Changing an antibody Fv against a Tim44-like domain-containing protein

The target was a Tim44-like domain-containing protein from Pseudomonadota, possibly a single domain of it: MYAEIKLDIDERHGATQRTEVVTLNADVLEASEEGHRQIVSVRFHGMLREDSEQATPFDETWHLSRPADASRGWVVAGIQQNI

The starting Fv, numbered sequentially along each chain, was: VH: EVKLHQSGAELVNPGASVKISCKAPGYDITKFNMEWVKQRPGHGLEWIGEINAGVGFINYNEKFKDKATFTADTSSNTAYMQLSSLTSDDSAVYYCAKARFDYWGQGTTVTVSS VL: DIELTQSPSSMYASLGERVTITCKASQDIDYVLNWFQQKPGKSPKTLIYHASYLADGVPSRFSGSGSGQDYSLIISSLEFEDMGIYYCLQKYGRLFTFGGGTKLELK

Folding the sequences together gives this model.
Amino acid sequence: MYAEIKLDIDERHGATQRTEVVTLNADVLEASEEGHRQIVSVRFHGMLREDSEQATPFDETWHLSRPADASRGWVVAGIQQNI
Amino acid sequence: EVKLHQSGAELVNPGASVKISCKAPGYDITKFNMEWVKQRPGHGLEWIGEINAGVGFINYNEKFKDKATFTADTSSNTAYMQLSSLTSDDSAVYYCAKARFDYWGQGTTVTVSS
Amino acid sequence: DIELTQSPSSMYASLGERVTITCKASQDIDYVLNWFQQKPGKSPKTLIYHASYLADGVPSRFSGSGSGQDYSLIISSLEFEDMGIYYCLQKYGRLFTFGGGTKLELK
């Protein structure tokens, strides 16, 4: 999960060739089960450094989903870019 | 260069539908959400919702869930918002914006004739 | 839903004056608040993101502060070009909401 989040952050912020995650915090905002699916909403926030030496904030909420029987792993069902 | 280009002004009859386009060359609508915002004179800004065309994520403000429908065409990097069952309350300027609201379209004025 | 209350709804100020506009949230939003400026006939423009970070190309006379439920936009010395309507936006909740706006006019 952490490596996937870092790769996705790098890709979406990748106007530069170098993005460093300085800090990373994760808050579970909601967890639910709807029929045959589990849904977990996680806020990822912290500081990034891109090409410059000054860190800037990032803040995103990821909506993760998997089958309720856990037969498959979590997939990203949605992302909200909070900033 | 990121630019958002919206379709032109619409004058429509009550009960009709309108579809607003937002072409977004310069950023990938599968990576960053497209946000939709309504502005009526005297009512400020209202967030309608957002779409991510990559994962198929659509998130409506509950106030607009029966009014607005979001779609997208990834091959043309264009997002769409359809407004249905138009009334005079739907007369407004509608904006698209890139996630993080760092780029905004020029706005599309919709006027519902009385 | 998270409500944002902006104060004042409108104000007059003189050139060179320090201007403060406030935005109060109905719950803690942990700095997830942006400030926008909209001039007549134009699209909104981001000034401040994440409560206190200045957007690219925005003059340094603009600043943001606050935490929890209470946030402020500050213009240290008002310029003629700063007239317009200012909005806050919270993006902490699943449903994003704007404040009601503050109209800033030259005295």

All structures and changes in binding described here were computed from modelled interfaces, not measured.

Round 1 combined VH F57H with VL R94S. VH F57, in CDR-H2, lay against the target's H63, G78 and Q80, while VL R94, in CDR-L3, hydrogen-bonded to Q80 through its backbone. The pair was predicted to impair binding severely, and the starting design remained the baseline. The variant could not be placed reliably on the target, and neither change could be singled out as the cause.

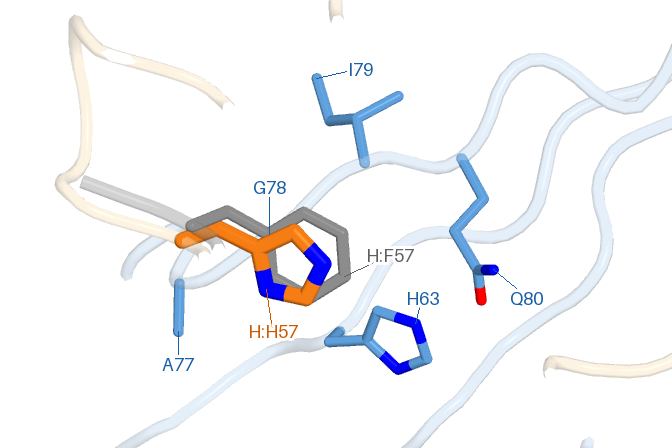
VH F57H, overlaid on the earlier pose near target H63, G78 and Q80, with the old side chain gray, the new one orange and the target blue. Here and below, any dashes link polar atoms that lie close in one sampled model; the discussion ignores those that don't recur across predictions.

In round 2, VL K91Y replaced a CDR-L3 lysine that hydrogen-bonded to the backbone of target Q81 and rested against N82. The calculation strongly disfavored it, and it was dropped. No dependable pose emerged. A rigid ring probably could not stand in for a flexible amine reaching the target's main chain.

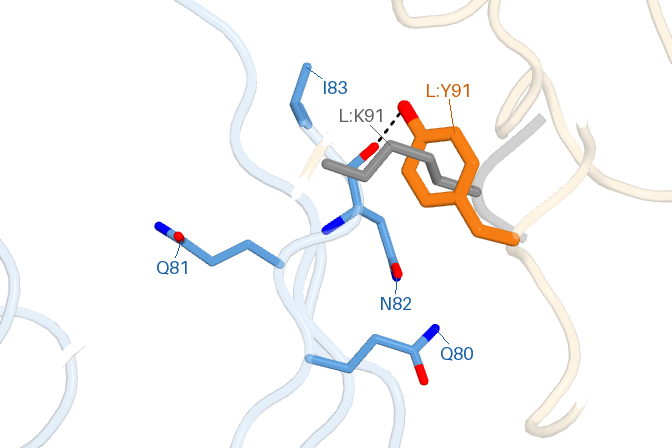
VL K91Y beside target residues Q80 to I83.

Round 3 tried VL F96E, in CDR-L3, where the phenylalanine leaned on target Q80. This variant was predicted to bind more tightly and became the baseline. The glutamate hardly reached Q80, so direct contacts did not explain the gain, though the polar surroundings may have suited a hydrophobic ring poorly.

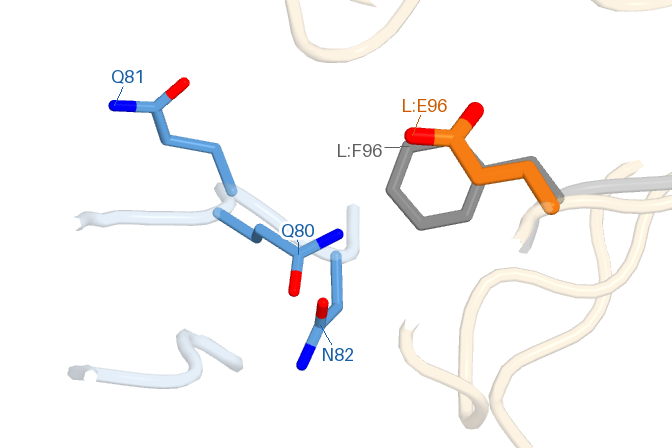
VL F96E near target Q80, Q81 and N82.

VH N59S, in round 4, shortened a CDR-H2 asparagine that only grazed target Q80. Predicted binding was much weaker, and the asparagine stayed. The serine made no lasting contact, and Q80 lost its hydrogen bonds to VH E50 and the VL R94 backbone, gaining one to the VL G93 backbone. The asparagine may have helped organize the network around Q80.

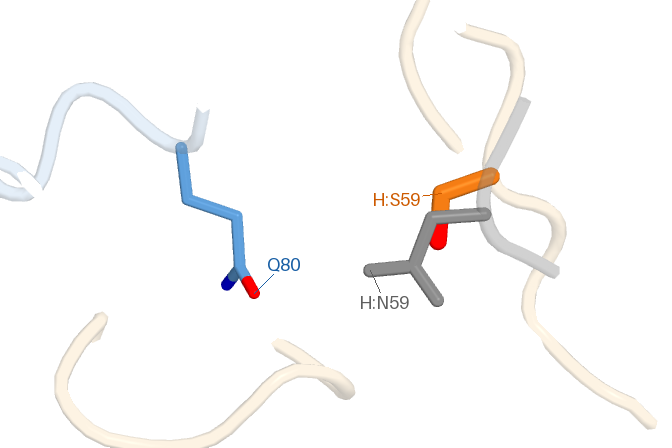
VH N59S near target Q80.

Round 5 paired VH N52H with VH D102P. The CDR-H2 asparagine brushed target I79 and Q81, and the CDR-H3 aspartate had no regular partner on the target. Together they were predicted to improve binding, and both entered the baseline. VH H52 now sat against I79, VH V55 met G78 and I79, and VH N33 gained a hydrogen bond to the Q81 backbone, although VH F32 slipped from Q81. The proline stayed clear of the target. A closer fit along this strand was a plausible reason, but the credit could not be divided.

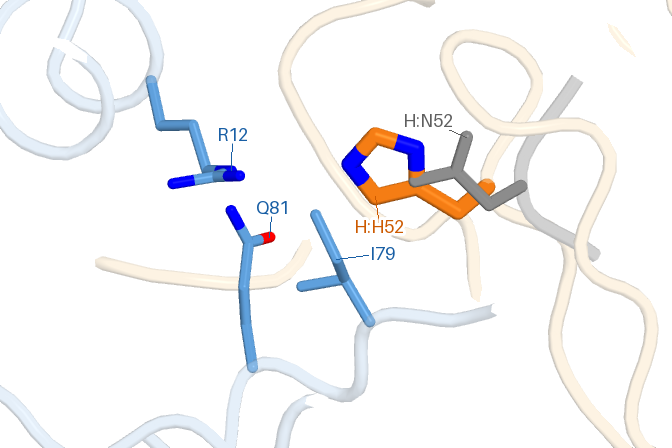
VH N52H with target R12, I79 and Q81.

Round 6 brought VH N33S and VL V32T. VH N33, in CDR-H1, hydrogen-bonded to the backbone of target I79 and Q81, and VL V32, in CDR-L1, rested on N82. The combination was heavily disfavored by the calculation and discarded. The serine kept only its own backbone's bond to Q81, and the threonine skimmed R43, D59 and N82. VH A99 also lost Q81, and VL K91 its bond to the I83 backbone. Serine was probably too short to replace the amide, although this round alone could not separate the changes.

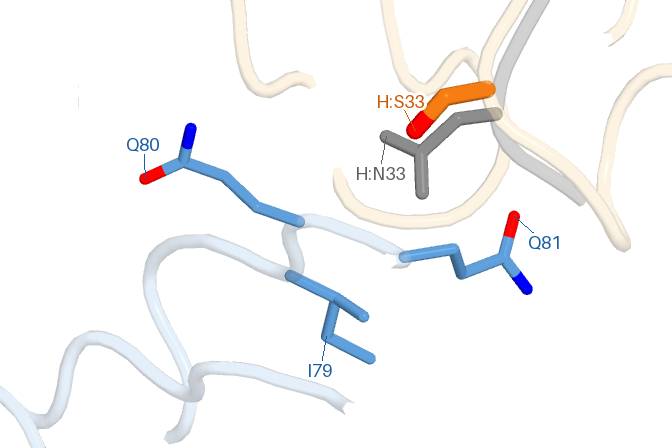
VH N33S beside target I79, Q80 and Q81.

Round 7 made VL E96R, replacing a glutamate with no persistent hold on the target. The change was predicted to improve binding and was carried forward. The arginine lay along target Q80 and hydrogen-bonded to N82 and the Q81 backbone, while VH F57 lost touch with I79. Its length and hydrogen-bond donors likely reached groups that neither phenylalanine nor glutamate could engage.

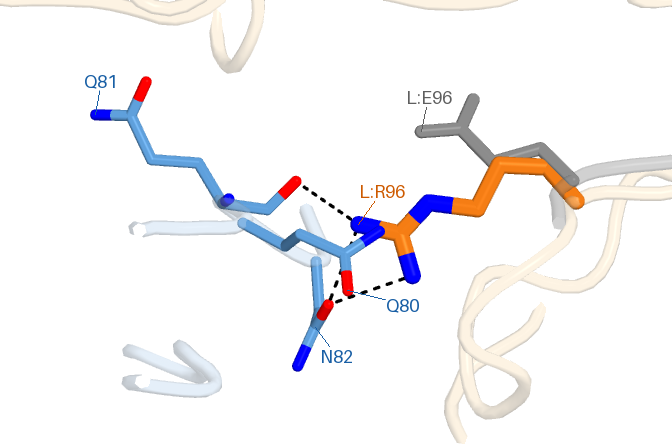
VL E96R with target Q80, Q81 and N82.

In round 8, VH R100N came with VL Y49E. The CDR-H3 arginine lay against target H13, hydrogen-bonded to it, and made a main-chain bond with I83; the framework tyrosine covered P57 and I83. The variant was predicted to bind far more weakly and was set aside. The pose moved, leaving the asparagine against I83 alone and the glutamate without a partner, and VL D30 lost its backbone bond to R43. Lost reach to H13, a charge facing nonpolar residues, or both could have been responsible.

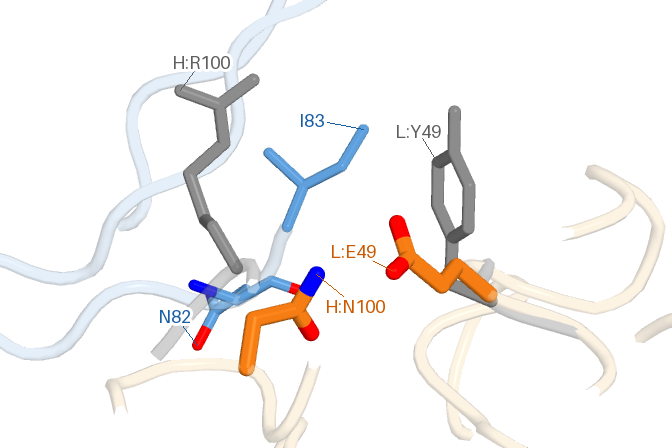
VH R100N and VL Y49E, with the old binder overlaid on the new pose near target N82 and I83.

Round 9 tested VL R94Y, at the residue whose backbone bonded to target Q80. Predicted binding was essentially unchanged, so the baseline stood. The tyrosine kept that bond and added contact with H63 and Q80. The useful interaction here seemed to belong to the main chain.

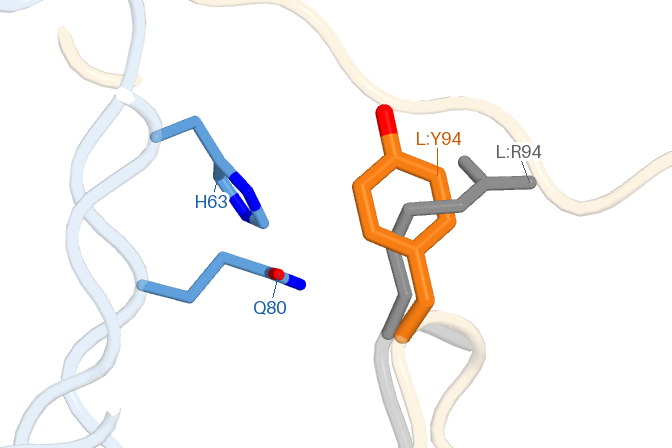
VL R94Y near target H63 and Q80.

VH F57Y, in round 10, added a hydroxyl to the ring lying on target H63, G78 and Q80. The calculation had no real preference, and phenylalanine was retained. Tyrosine preserved the packing and hydrogen-bonded to H63, a bond that perhaps only replaced one to water.

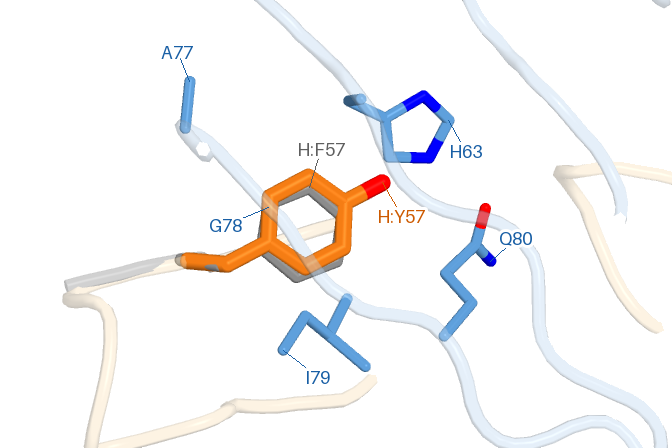
VH F57Y over target H63, G78 and Q80.

Round 11 joined VH R100K to VL D30T. The arginine engaged target H13 and I83; the CDR-L1 aspartate packed against R43 with a salt bridge and a backbone hydrogen bond, but sat near the like-charged D27. The pair was predicted to impair binding and was not kept. Lysine preserved the hydrogen bonds but not the packing against H13, threonine offered R43 only a hydrogen bond, and VH F57 regained I79. Losing either the flat guanidinium or the salt bridge could account for the result.

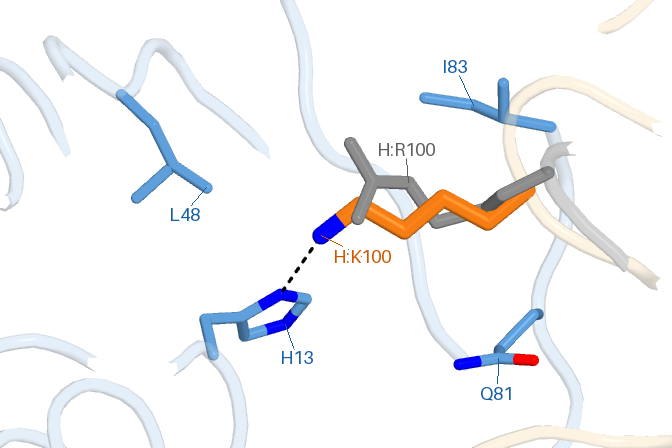
VH R100K with target H13, L48, Q81 and I83.

Round 12 made VL N34V, where the CDR-L1 asparagine just reached target I83. It was predicted to be about neutral and was not adopted. The valine stayed off the target, and VL R94 picked up H63. The original contact apparently contributed little.

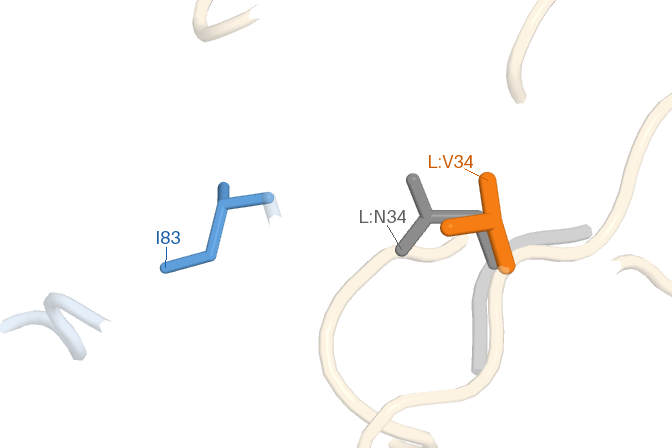
VL N34V near target I83.

Round 13 took VL V32T alone, at the valine resting on target N82. The calculation rated it level with the baseline, which was kept. The similarly shaped threonine lightly touched R43, D59 and N82, and VL K91 lost its bond to the Q81 backbone. This tolerance pointed to VH N33S as the main problem in round 6, although the baseline had since gained VL R96.

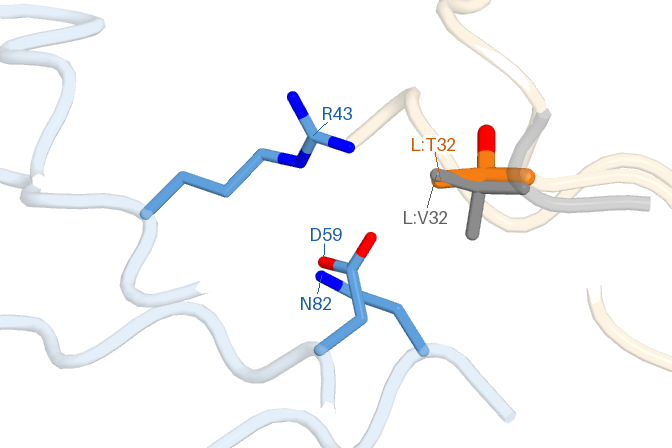
VL V32T among target R43, D59 and N82.

In round 14, VH F32I replaced a CDR-H1 ring that by then only brushed target Q81. Little difference in binding was predicted, and the baseline held. Isoleucine made the same faint contact, suggesting that the ring carried little of the interface.

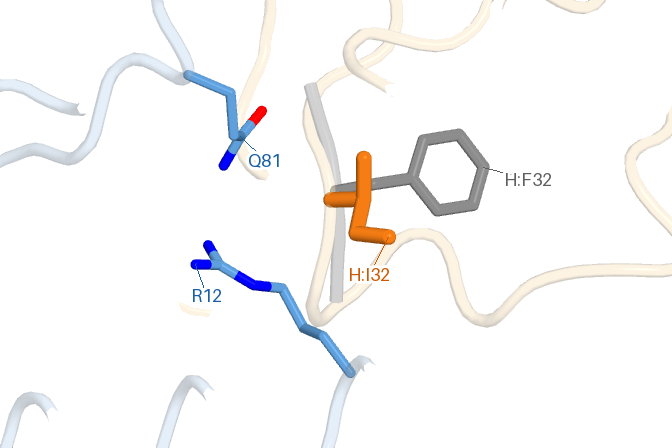
VH F32I near target R12 and Q81.

Round 15 tried VH F57V, again at the ring spanning target H63, G78 and Q80. Weaker binding was predicted, so phenylalanine stayed. Valine touched A77 and G78 but reached neither H63 nor Q80. Given the tolerance for tyrosine, this patch seemed to need a broad ring, which glycine's lack of a side chain lets lie close.

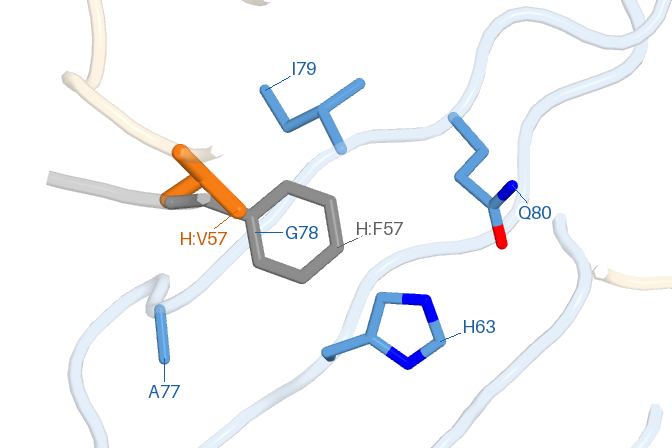
VH F57V over target H63, A77, G78 and Q80.

Round 16 combined VL V32T/R94Y, at the residues contacting target N82 and Q80 respectively. The predicted effect was negligible, and neither was adopted. Each behaved as it had alone: the threonine made light contacts, the tyrosine met H63 and Q80 with its backbone bond intact, and VL K91 lost its bond to Q81. There was no sign of cooperation.

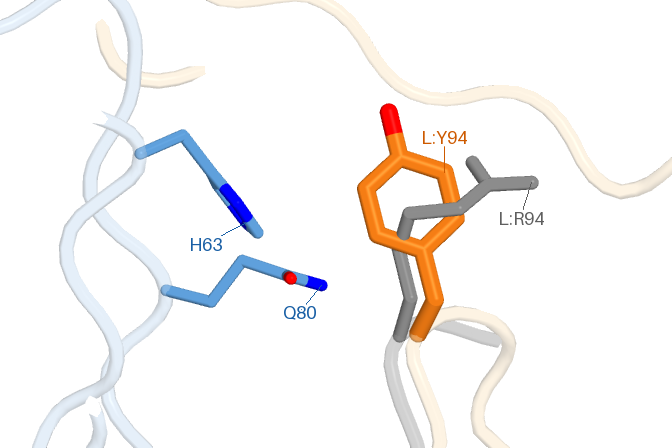
VL R94Y beside target H63 and Q80.

VH I58T, in round 17, altered a CDR-H2 residue that stood apart from the target. The calculation was indifferent, and isoleucine remained. Threonine made no contact either, which probably explained the tolerance.

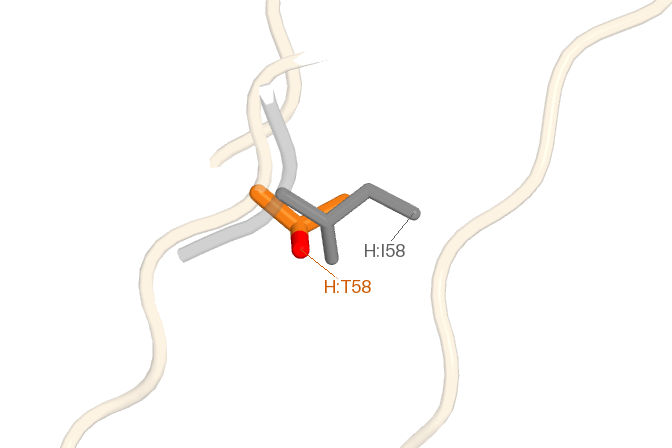
VH I58T, with no target residue close enough to be drawn.

Round 18 introduced VL Y92W, in CDR-L3, where the tyrosine lay against target R43. Predicted binding stayed about the same, as did the baseline. Tryptophan only grazed L29 and R43, while VL D30 no longer sat close to D27 and VH F57 touched I79. These small losses and gains may have cancelled.

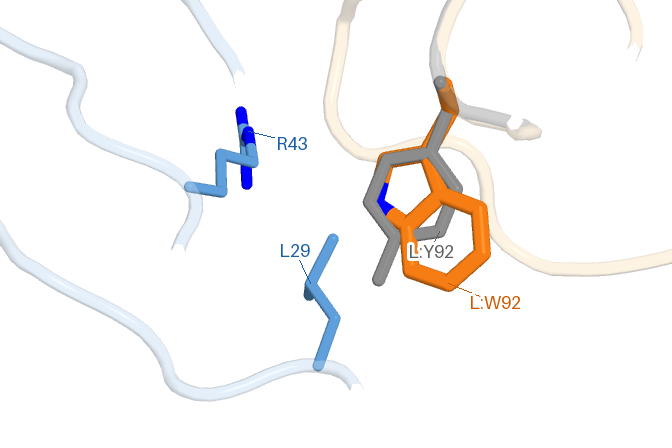
VL Y92W near target L29 and R43.

The best design was the baseline reached in round 7, carrying VH N52H/D102P and VL F96R. It was predicted to bind far more tightly than the start, with a confidently modelled interface.

Its sequence was: VH: EVKLHQSGAELVNPGASVKISCKAPGYDITKFNMEWVKQRPGHGLEWIGEIHAGVGFINYNEKFKDKATFTADTSSNTAYMQLSSLTSDDSAVYYCAKARFPYWGQGTTVTVSS VL: DIELTQSPSSMYASLGERVTITCKASQDIDYVLNWFQQKPGKSPKTLIYHASYLADGVPSRFSGSGSGQDYSLIISSLEFEDMGIYYCLQKYGRLRTFGGGTKLELK

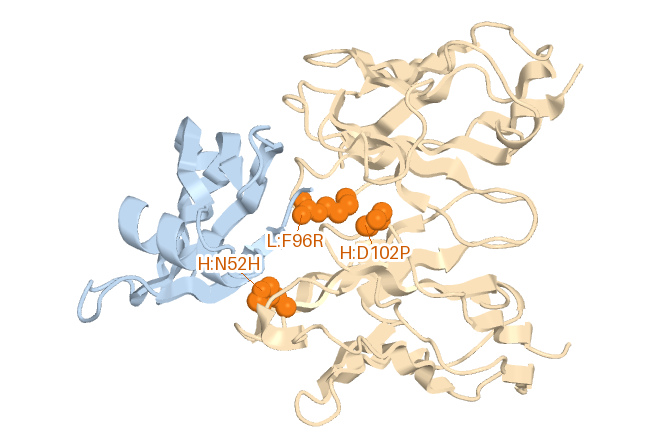
The whole final complex, with the target pale blue, the binder pale orange and side chains differing from the start as orange spheres.

Overall, the predictions favored a binder that gripped target G78 to I83, largely through hydrogen bonds to its backbone. They favored an amide at VH 33 and long donors at VL 91 and VL 96, with VH E50 and N59 preserved around Q80. Phenylalanine or tyrosine suited VH 57, and histidine at VH 52, tested only alongside VH P102, fitted against I79. At the edges, paired changes supported keeping VH R100 at H13, VL D30 at R43 and VL Y49 on P57 and I83, without establishing their separate worth.

The calculation argued against shortening VH 57, VH 59 or probably VH 33, and against a ring at VL 91. The substitutions tried at VH 32 and 58 and VL 32, 34 and 92, like tyrosine at VL 94, were tolerated but brought no predicted gain.